A surface that mixes charged side chains, nonpolar rings and exposed backbone poses an awkward problem: a binder must displace water from all of them, and each needs a different kind of partner in return. The site considered here, on a MerR-like DNA binding protein from Hyphomicrobiales, is such a surface, and the binder is a nanobody. All structures and outcomes below come from computational prediction, and none has been measured experimentally.

Target sequence: MKLTVTAVAHATGVPPALLMQWVSRGVVSYGEGDEPPAGQGIAAVFGRRRLTQVAITGALTRAGAMPGRAARLAFAFSDRENGVDEDGAFLRRTASELFSSRESFLVAAPTDPPVVVGVPPGTAHSRIVAAACNWTNPPGTLVLHLDPIVLAAFSRAASLH

Starting nanobody: QVQLVESGGGLVQAGGSLRLSCAASGFTVSGRIMHWYRQAPGKEREWVAAIGIKKGGTHYADSVKGRFTISRDNAKNTVYLQMNSLKPEDTAVYYCNVEGLDPDGYDVDYWGQGTQVTVSS

A model of the two together, with the target as the first chain:
């Protein structure tokens, strides 16, 4: 998958100028599957990992998160291969891929690293939070349902050809 | 600063046992998925075992199931690999690993320096 700035912006709902500002300021960095601009007039190319990171970053910033934190939280899904089930058992995943038979969630307590949680459909939110969190008093934990965000981004990217 | 230090490697005869330790600093091992990997000379790095968070239990590569046990001691902030019934093919440098998703958003994996395990026939 190789996408222009405009294609990523369309797929994610993040305006092109804002996306490029995120890149220039290091909020979102080029990584695996991306091609930085090779010189003047040569456009950047983004892969599927950046598409999903930008999509999730966009969703989180629309919900009020600061862009830097939003992009770091999104990275746990876009670029990392660790996940857990509802009991905290290790689930190996492929970066930027939703679980196939489980719903995928991003869970982050303020003081904990984010975790990608795969749960059976219909699992109560309290179990999803408990799977990822390791604290006795649950302050402002973020829970984000990844499936609708990621599926929409892939669907919109595919429609651009 | 995240740091992982492995120890407990050595030379052992086939059928013997070793217990590897991974002392962690800069984060709490109970809140993260911890892994053991190994790399034999001339081979690609191979996943060996993982320990989940909370009650998530332990997970093993097929080549080590029933012989190796991953565990952790939260009071010592340390992860262990108990290796029993060792075979010459277990000879490798063993590494512990954690993803670098701390609150400050470092996005690199952290690896220890490794500990050598040599199993003689």
């Amino acid at each position: 998958m190789k996408l222009t700035v405009t294609a990523v912006a369309h797929a994610t709902g993040v305006p092109p100028a804002l996306l490029m500002q995120w890149v220039s300021r290091g909020v979102v960095s080029y990584g695996e599957g991306d091609e930085p601009p090779a010189g003047q007039g040569i456009a950047a190319v983004f892969g599927r990992r950046r598409l999903t990171q930008v999509a999730i970053t966009g969703a989180l910033t629309r919900a009020g998160a600061m862009p830097g934190r939003a992009a770091r939280l999104a990275f746990a899904f876009s670029d990392r291969e660790n996940g857990v089930d509802e009991d905290g058992a290790f689930l190996r995943r492929t970066a930027s891929e939703l679980f196939s038979s489980r719903e995928s969630f991003l869970v982050a307590a303020p003081t904990d690293p984010p975790v990608v949680v795969g749960v059976p459909p219909g699992t109560a939110h309290s179990r999803i939070v408990a799977a990822a969190c390791n604290w006795t008093n649950p302050p402002g934990t973020l829970v984000l349902h990844l499936d609708p965000i990621v599926l929409a981004a892939f669907s919109r990217a595919a429609s651009l050809h | 600063q995240v740091q992982l230090v492995e120890s407990g490697g050595g030379l052992v005869q086939a059928g013997g046992s070793l217990r590897l330790s991974c002392a962690a600093s800069g984060f709490t091992v109970s809140g993260r998925i911890m892994h053991w990997y190994r790399q034999a000379p001339g081979k690609e790095r191979e996943w060996v075992a993982a320990i989940g968070i909370k009650k998530g239990g332990t997970h093993y590569a097929d080549s080590v199931k029933g012989r190796f046990t991953i565990s952790r001691d939260n009071a010592k902030n340390t992860v262990y690999l108990q290796m029993n019934s060792l075979k010459p093919e277990d000879t490798a440098v063993y590494y512990c690993n954690v993803e670098g998703l701390d609150p400050d958003g470092y996005d690199v994996d952290y690896w220890g320096q490794g500990t050598q395990v040599t199993v003689s026939s």

Residues are numbered sequentially along each chain, without an antibody numbering scheme, and every mutation is in the binder. At the start, binder residues I33, H35, W47, A50 and H59 gather around F90, on a target strand. The binder's CDR2 loop lies by target V84 and G88, while CDR3 reaches target R72, R80 and P114.

The first candidate changes I to Q at position 53 and L to I at position 101. I53 rests against target V84 and G88 and shares a backbone hydrogen bond with the latter, while L101 touches target P114. The calculation strongly disfavors the pair, so the starting design stays. Both new residues only graze the target, although binder P103 and D104 pick up contacts. A polar amide may suit the surroundings of position 53 poorly, and isoleucine's branch near the backbone may fit badly at 101, but the effects cannot be separated.

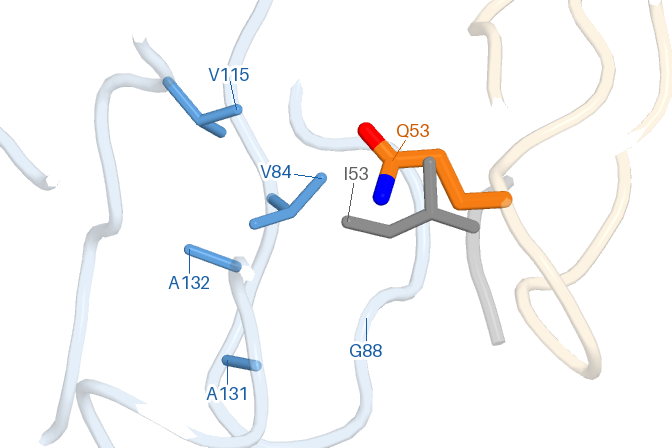
I to Q at position 53 near target V84, G88 and V115, with the old side chain gray, the new one orange and target residues blue. The close-ups each come from a single predicted structure, whose polar contacts are dashed; a bond that most other predictions lack is treated as absent in the text.

The next candidate combines I to L at position 53 with G to D at position 56. I53 has the contacts just described, and G56 makes a backbone hydrogen bond to target D87. This candidate scores above the start and becomes the best design so far. L53 keeps the backbone bond to target G88 and lies against target V84, V115 and A132. D56 finds no lasting partner, but binder K54 and K55 now meet target C133 and D87. Leucine's shape plausibly reaches the nonpolar patch better, though a shift of the loop caused by D56 could also contribute.

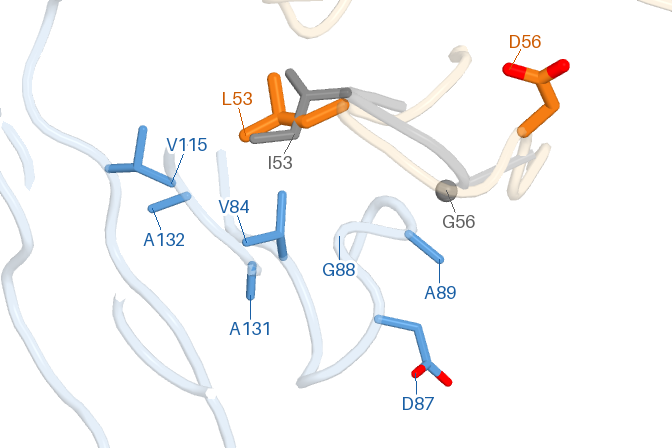
I to L at position 53 and G to D at position 56, with target V84, D87, G88, V115 and A132.

On that background come H to Y at position 35 and D to Q at position 107. H35 hydrogen bonds to target N82 and touches F90, and the backbone of D107 bonds to target R80. The result scores below the best design so far and is dropped. Y35 keeps the histidine's contacts, Q107 meets target A76 and P114, and binder K54 leaves target C133. These contacts do not clearly explain the decline.

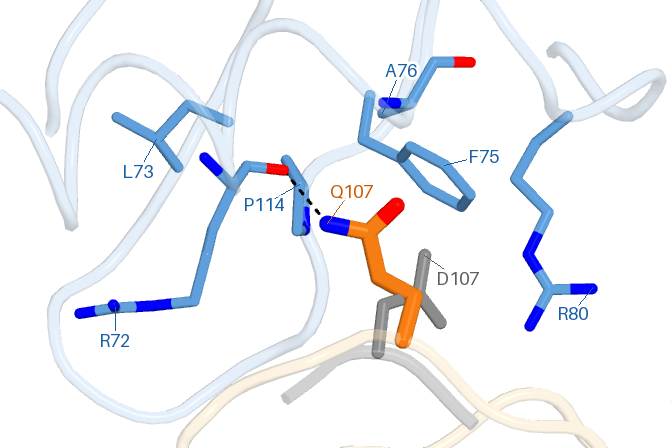
D to Q at position 107, with target A76, R80 and P114.

Another candidate makes R to K at position 32 and E to M at position 99. R32 forms a salt bridge with target D112 and leans on P113, while E99 forms one with target R80 and hydrogen bonds to N82. The calculation disfavors these mutations, and neither is kept. K32 has no stable contact despite retaining the charge, and M99 merely lies against target R80. Losing both charge pairs is a likely cause, although binder H59 and L101 also lose contacts.

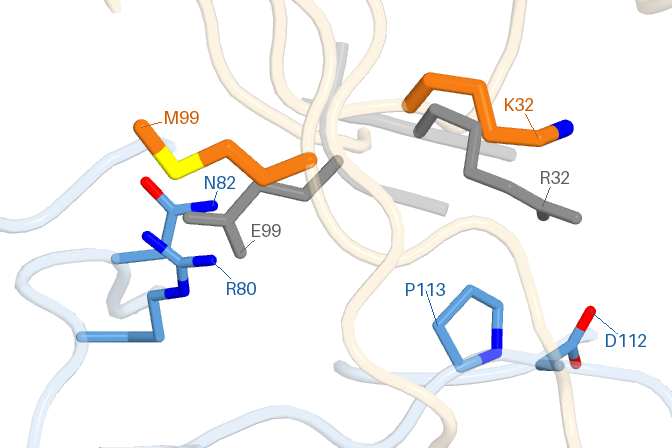
E to M at position 99 and R to K at position 32, with target R80, N82, D112 and P113.

Within CDR3, Y to F at position 106 is paired with D to N at position 109. Y106 lies against target R72, and D109 makes a salt bridge with target R80. This pair scores below the best design so far. F106 still touches the same arginine, but N109 has no steady partner, and binder E99 loses its bond to target N82. The missing charge is the likelier explanation, since asparagine resembles aspartate in shape but cannot form a salt bridge.

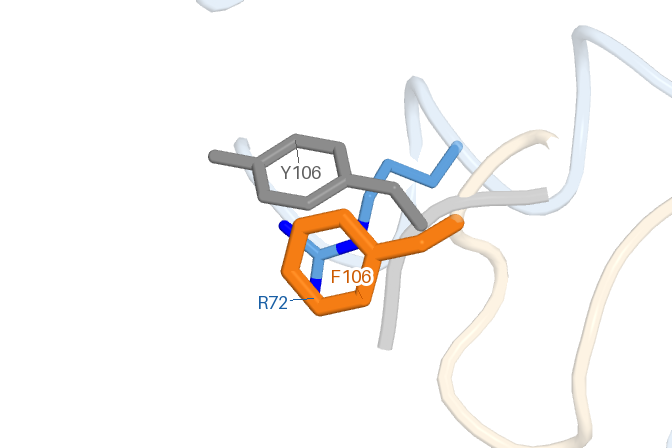
Y to F at position 106, beside target R72.

Next are R to Y at position 32 and G to A at position 105. R32 engages target D112 and P113, and the backbone of G105 bonds to target R72. The candidate is disfavored and set aside. Y32 keeps the proline contact without the salt bridge, A105 loses hold of the target, and binder L101 comes away from target D112 and P113. Either the lost charge or the loss of glycine's backbone freedom could be responsible.

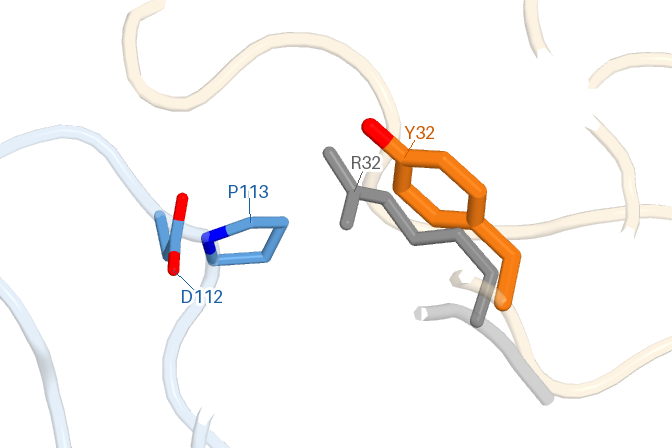
R to Y at position 32, with target D112 and P113.

A single mutation follows, D to I at position 107, where the aspartate bonds to target R80 only through its backbone. The calculation favors it, and it joins the best design so far. I107 settles against target A76, R80 and P114, while CDR2 gives up some contacts. Here the credit belongs to one mutation. Alanine, proline and the carbon stem of arginine offer a largely nonpolar surface, which isoleucine can probably cover without the cost of stripping water from a carboxylate. The earlier glutamine reached this patch too, but it is polar and came with another mutation.

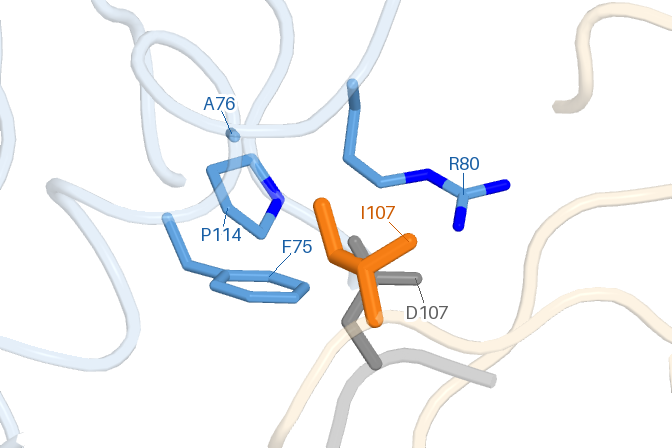
D to I at position 107, with target F75, A76, R80 and P114.

The following candidate changes L to Y at position 53 and G to L at position 100. L53 now touches target V84 and A132 and bonds to the G88 backbone, whereas G100 only brushes target P113. It scores above the best design so far, and both mutations are carried forward. Y53 preserves the backbone bond and contacts target V84, G88 and W135. L100 remains at the margin, though neighboring L101 regains target D112. Ring packing against the tryptophan is an appealing explanation, but replacing glycine may also steady CDR3.

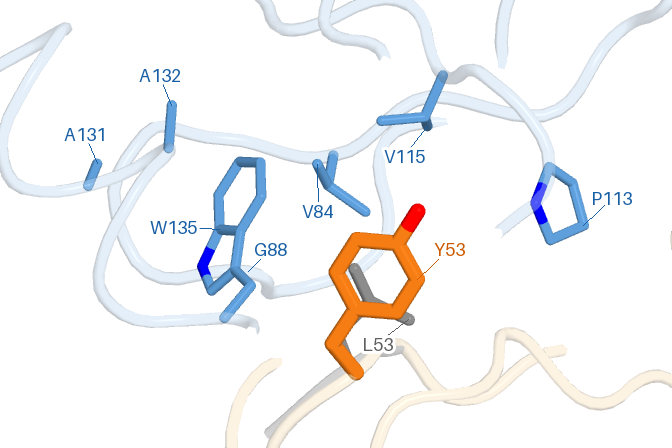
L to Y at position 53, with target V84, G88, A132 and W135.

Now I to V at position 33 accompanies L to F at position 101. I33 sits against target N82, V84 and F90, and L101 against target D112 and P113. The candidate scores far below the best design so far. The shorter V33 no longer reaches target V84, while F101 spreads along the target loop from T111 to P114. Touching more residues need not mean fitting better: the ring may strain CDR3, or the valine may leave a gap.

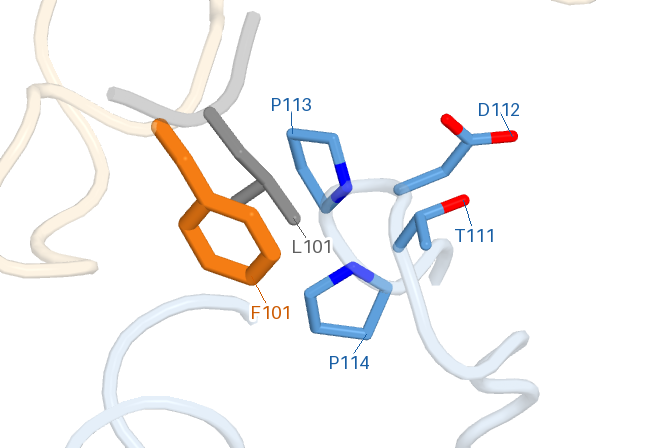
L to F at position 101, with target T111, D112, P113 and P114.

In CDR2, Y to F at position 53 is tried with K to S at position 54. Y53 contacts target V84, G88 and W135, and K54 only skims target D87, G88 and W135. The calculation rates the pair about level with the best design so far, which is retained. F53 keeps the tyrosine's contacts and adds target V115, and S54 stays peripheral. This suggests that the ring matters more than its hydroxyl, and that the lysine contributes little.

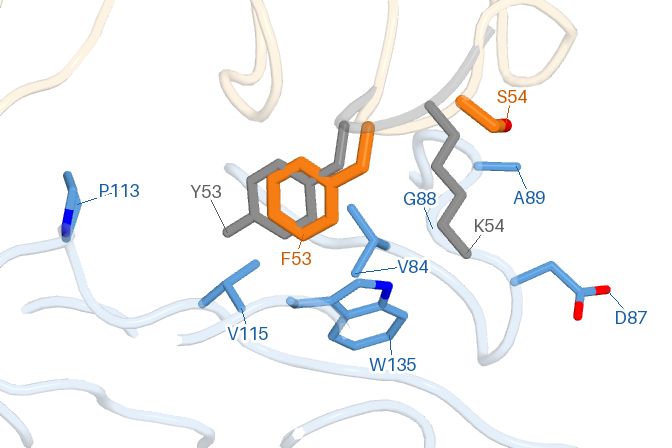
Y to F at position 53 and K to S at position 54, with target V84, D87, G88, V115 and W135.

Another pairing is Y to R at position 53 with D to E at position 104. Y53 sits among target V84, G88 and W135, and the backbone of D104 bonds to target R72. The calculation disfavors this candidate. E104 keeps that bond, while R53 hydrogen bonds to the target backbone at P113 and A132 but loses W135. The new polar contacts probably do not repay the lost ring packing.

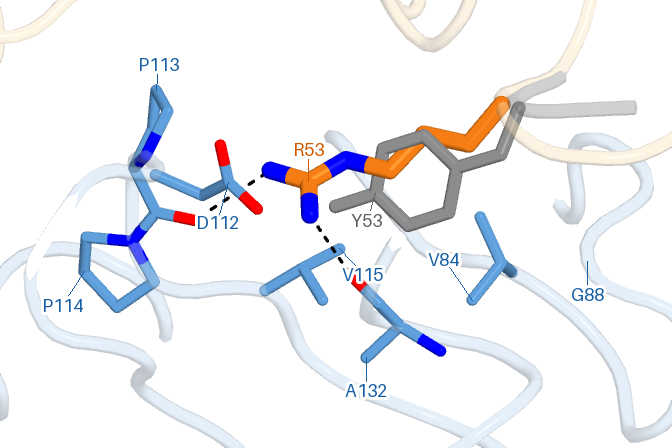
Y to R at position 53, with target V84, G88, P113 and A132.

Taken alone, I to L at position 107 alters the side chain lying on target A76, R80 and P114. The outcome is essentially unchanged, and isoleucine stays. L107 touches target F75, A76, P113 and P114, so the patch appears to accept either nonpolar shape.

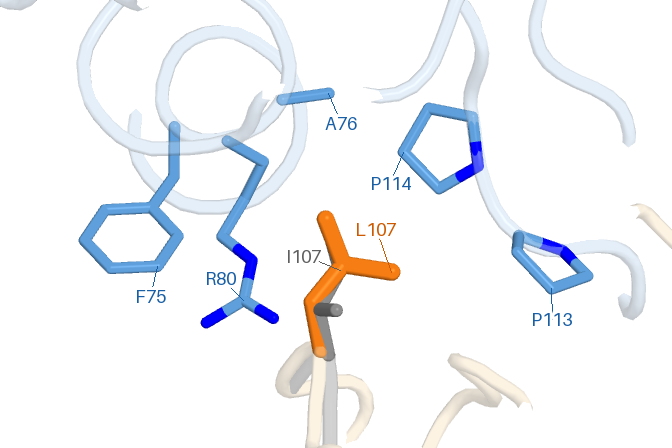
I to L at position 107, with target F75, A76, R80, P113 and P114.

The same isoleucine, on the same patch, is then replaced by the mutation I to D at position 107. This candidate is strongly disfavored. Aspartate offers only a backbone bond to target R80, and the side-chain packing disappears. The reversal supports the inference that nonpolar coverage matters here, even after changes elsewhere in the binder.

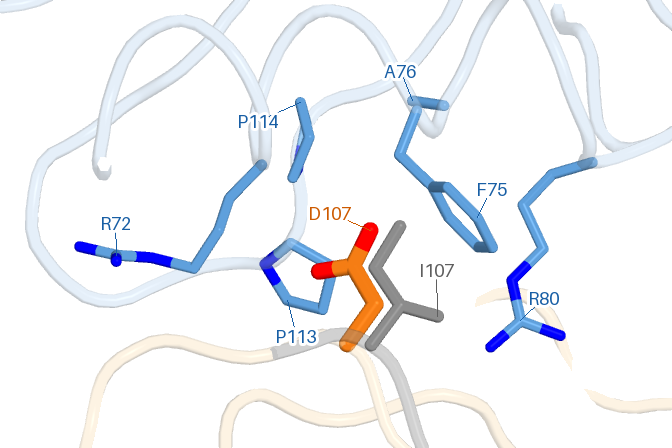
I to D at position 107, with target A76, R80 and P114.

A further candidate carries G to L at position 57 and L to V at position 101. G57 shares a backbone hydrogen bond with target F90, and L101 rests on target D112 and P113. It falls far below the best design so far. L57 touches target A89 but loses the backbone bond, and V101 reaches only target P113. Binder R32 also loses its salt bridge, I33 leaves target V84, and Y53 trades target W135 for A132. Such scattered changes suggest that the binder has shifted, through either mutation or both.

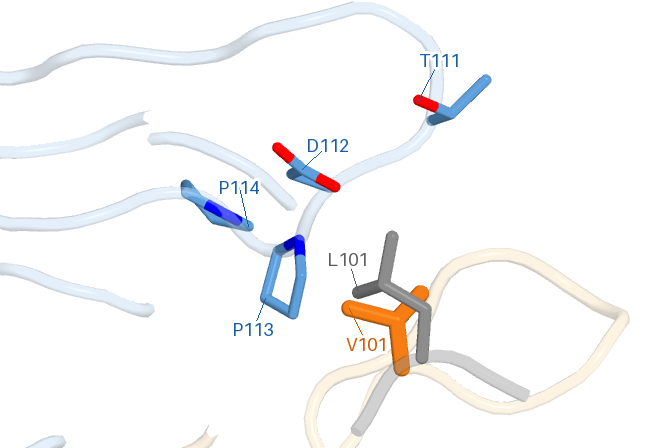
L to V at position 101, with target D112 and P113.

Y to W at position 53 is then combined with E to I at position 99. Y53 lies against target V84, G88 and W135, while E99 pairs with target R80 and bonds to N82. The calculation strongly disfavors the combination. It cannot place the binder reliably, so no new contacts can be read. An oversized ring and the loss of glutamate's polar bonds are both possible causes.

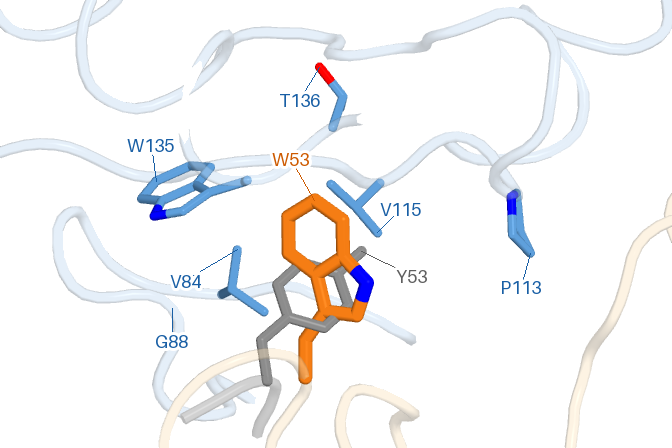
Y to W at position 53, with target V84, G88, V115 and W135.

The best design overall therefore carries I to Y at position 53, G to D at position 56, G to L at position 100 and D to I at position 107. It scores far above the start, and its interface is predicted with confidence.

Final sequence: QVQLVESGGGLVQAGGSLRLSCAASGFTVSGRIMHWYRQAPGKEREWVAAIGYKKDGTHYADSVKGRFTISRDNAKNTVYLQMNSLKPEDTAVYYCNVELLDPDGYIVDYWGQGTQVTVSS

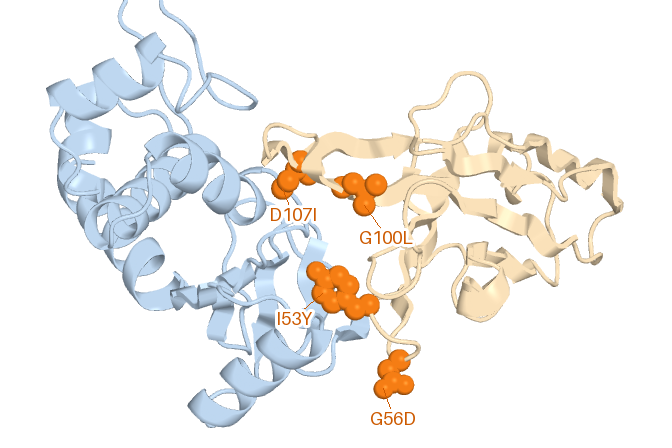
The whole final complex, with the target pale blue, the binder pale orange and side chains that differ from the start shown as orange spheres.

For this target, the predictions favor nonpolar packing bordered by matched charges. The firmest lesson is at binder position 107, where isoleucine or leucine covers target A76 and P114 and aspartate does poorly. At position 53, the favored designs place tyrosine or phenylalanine against target V84 and W135, whereas candidates with glutamine, arginine or tryptophan fare worse, always alongside another mutation. Binder D56 and L100 are carried along without separate evidence of benefit.

The predictions also favor keeping binder I33, H35, W47, A50 and H59 around target F90, with G57 supplying a backbone bond. Leucine is the safest choice at binder position 101, since every candidate replacing it scores far lower. The charge pairs to preserve are binder R32 with target D112, and binder E99 and D109 with target R80. Although the evidence comes from paired mutations, it advises against removing those charges, trimming I33, or enlarging the glycines at 57 and 105.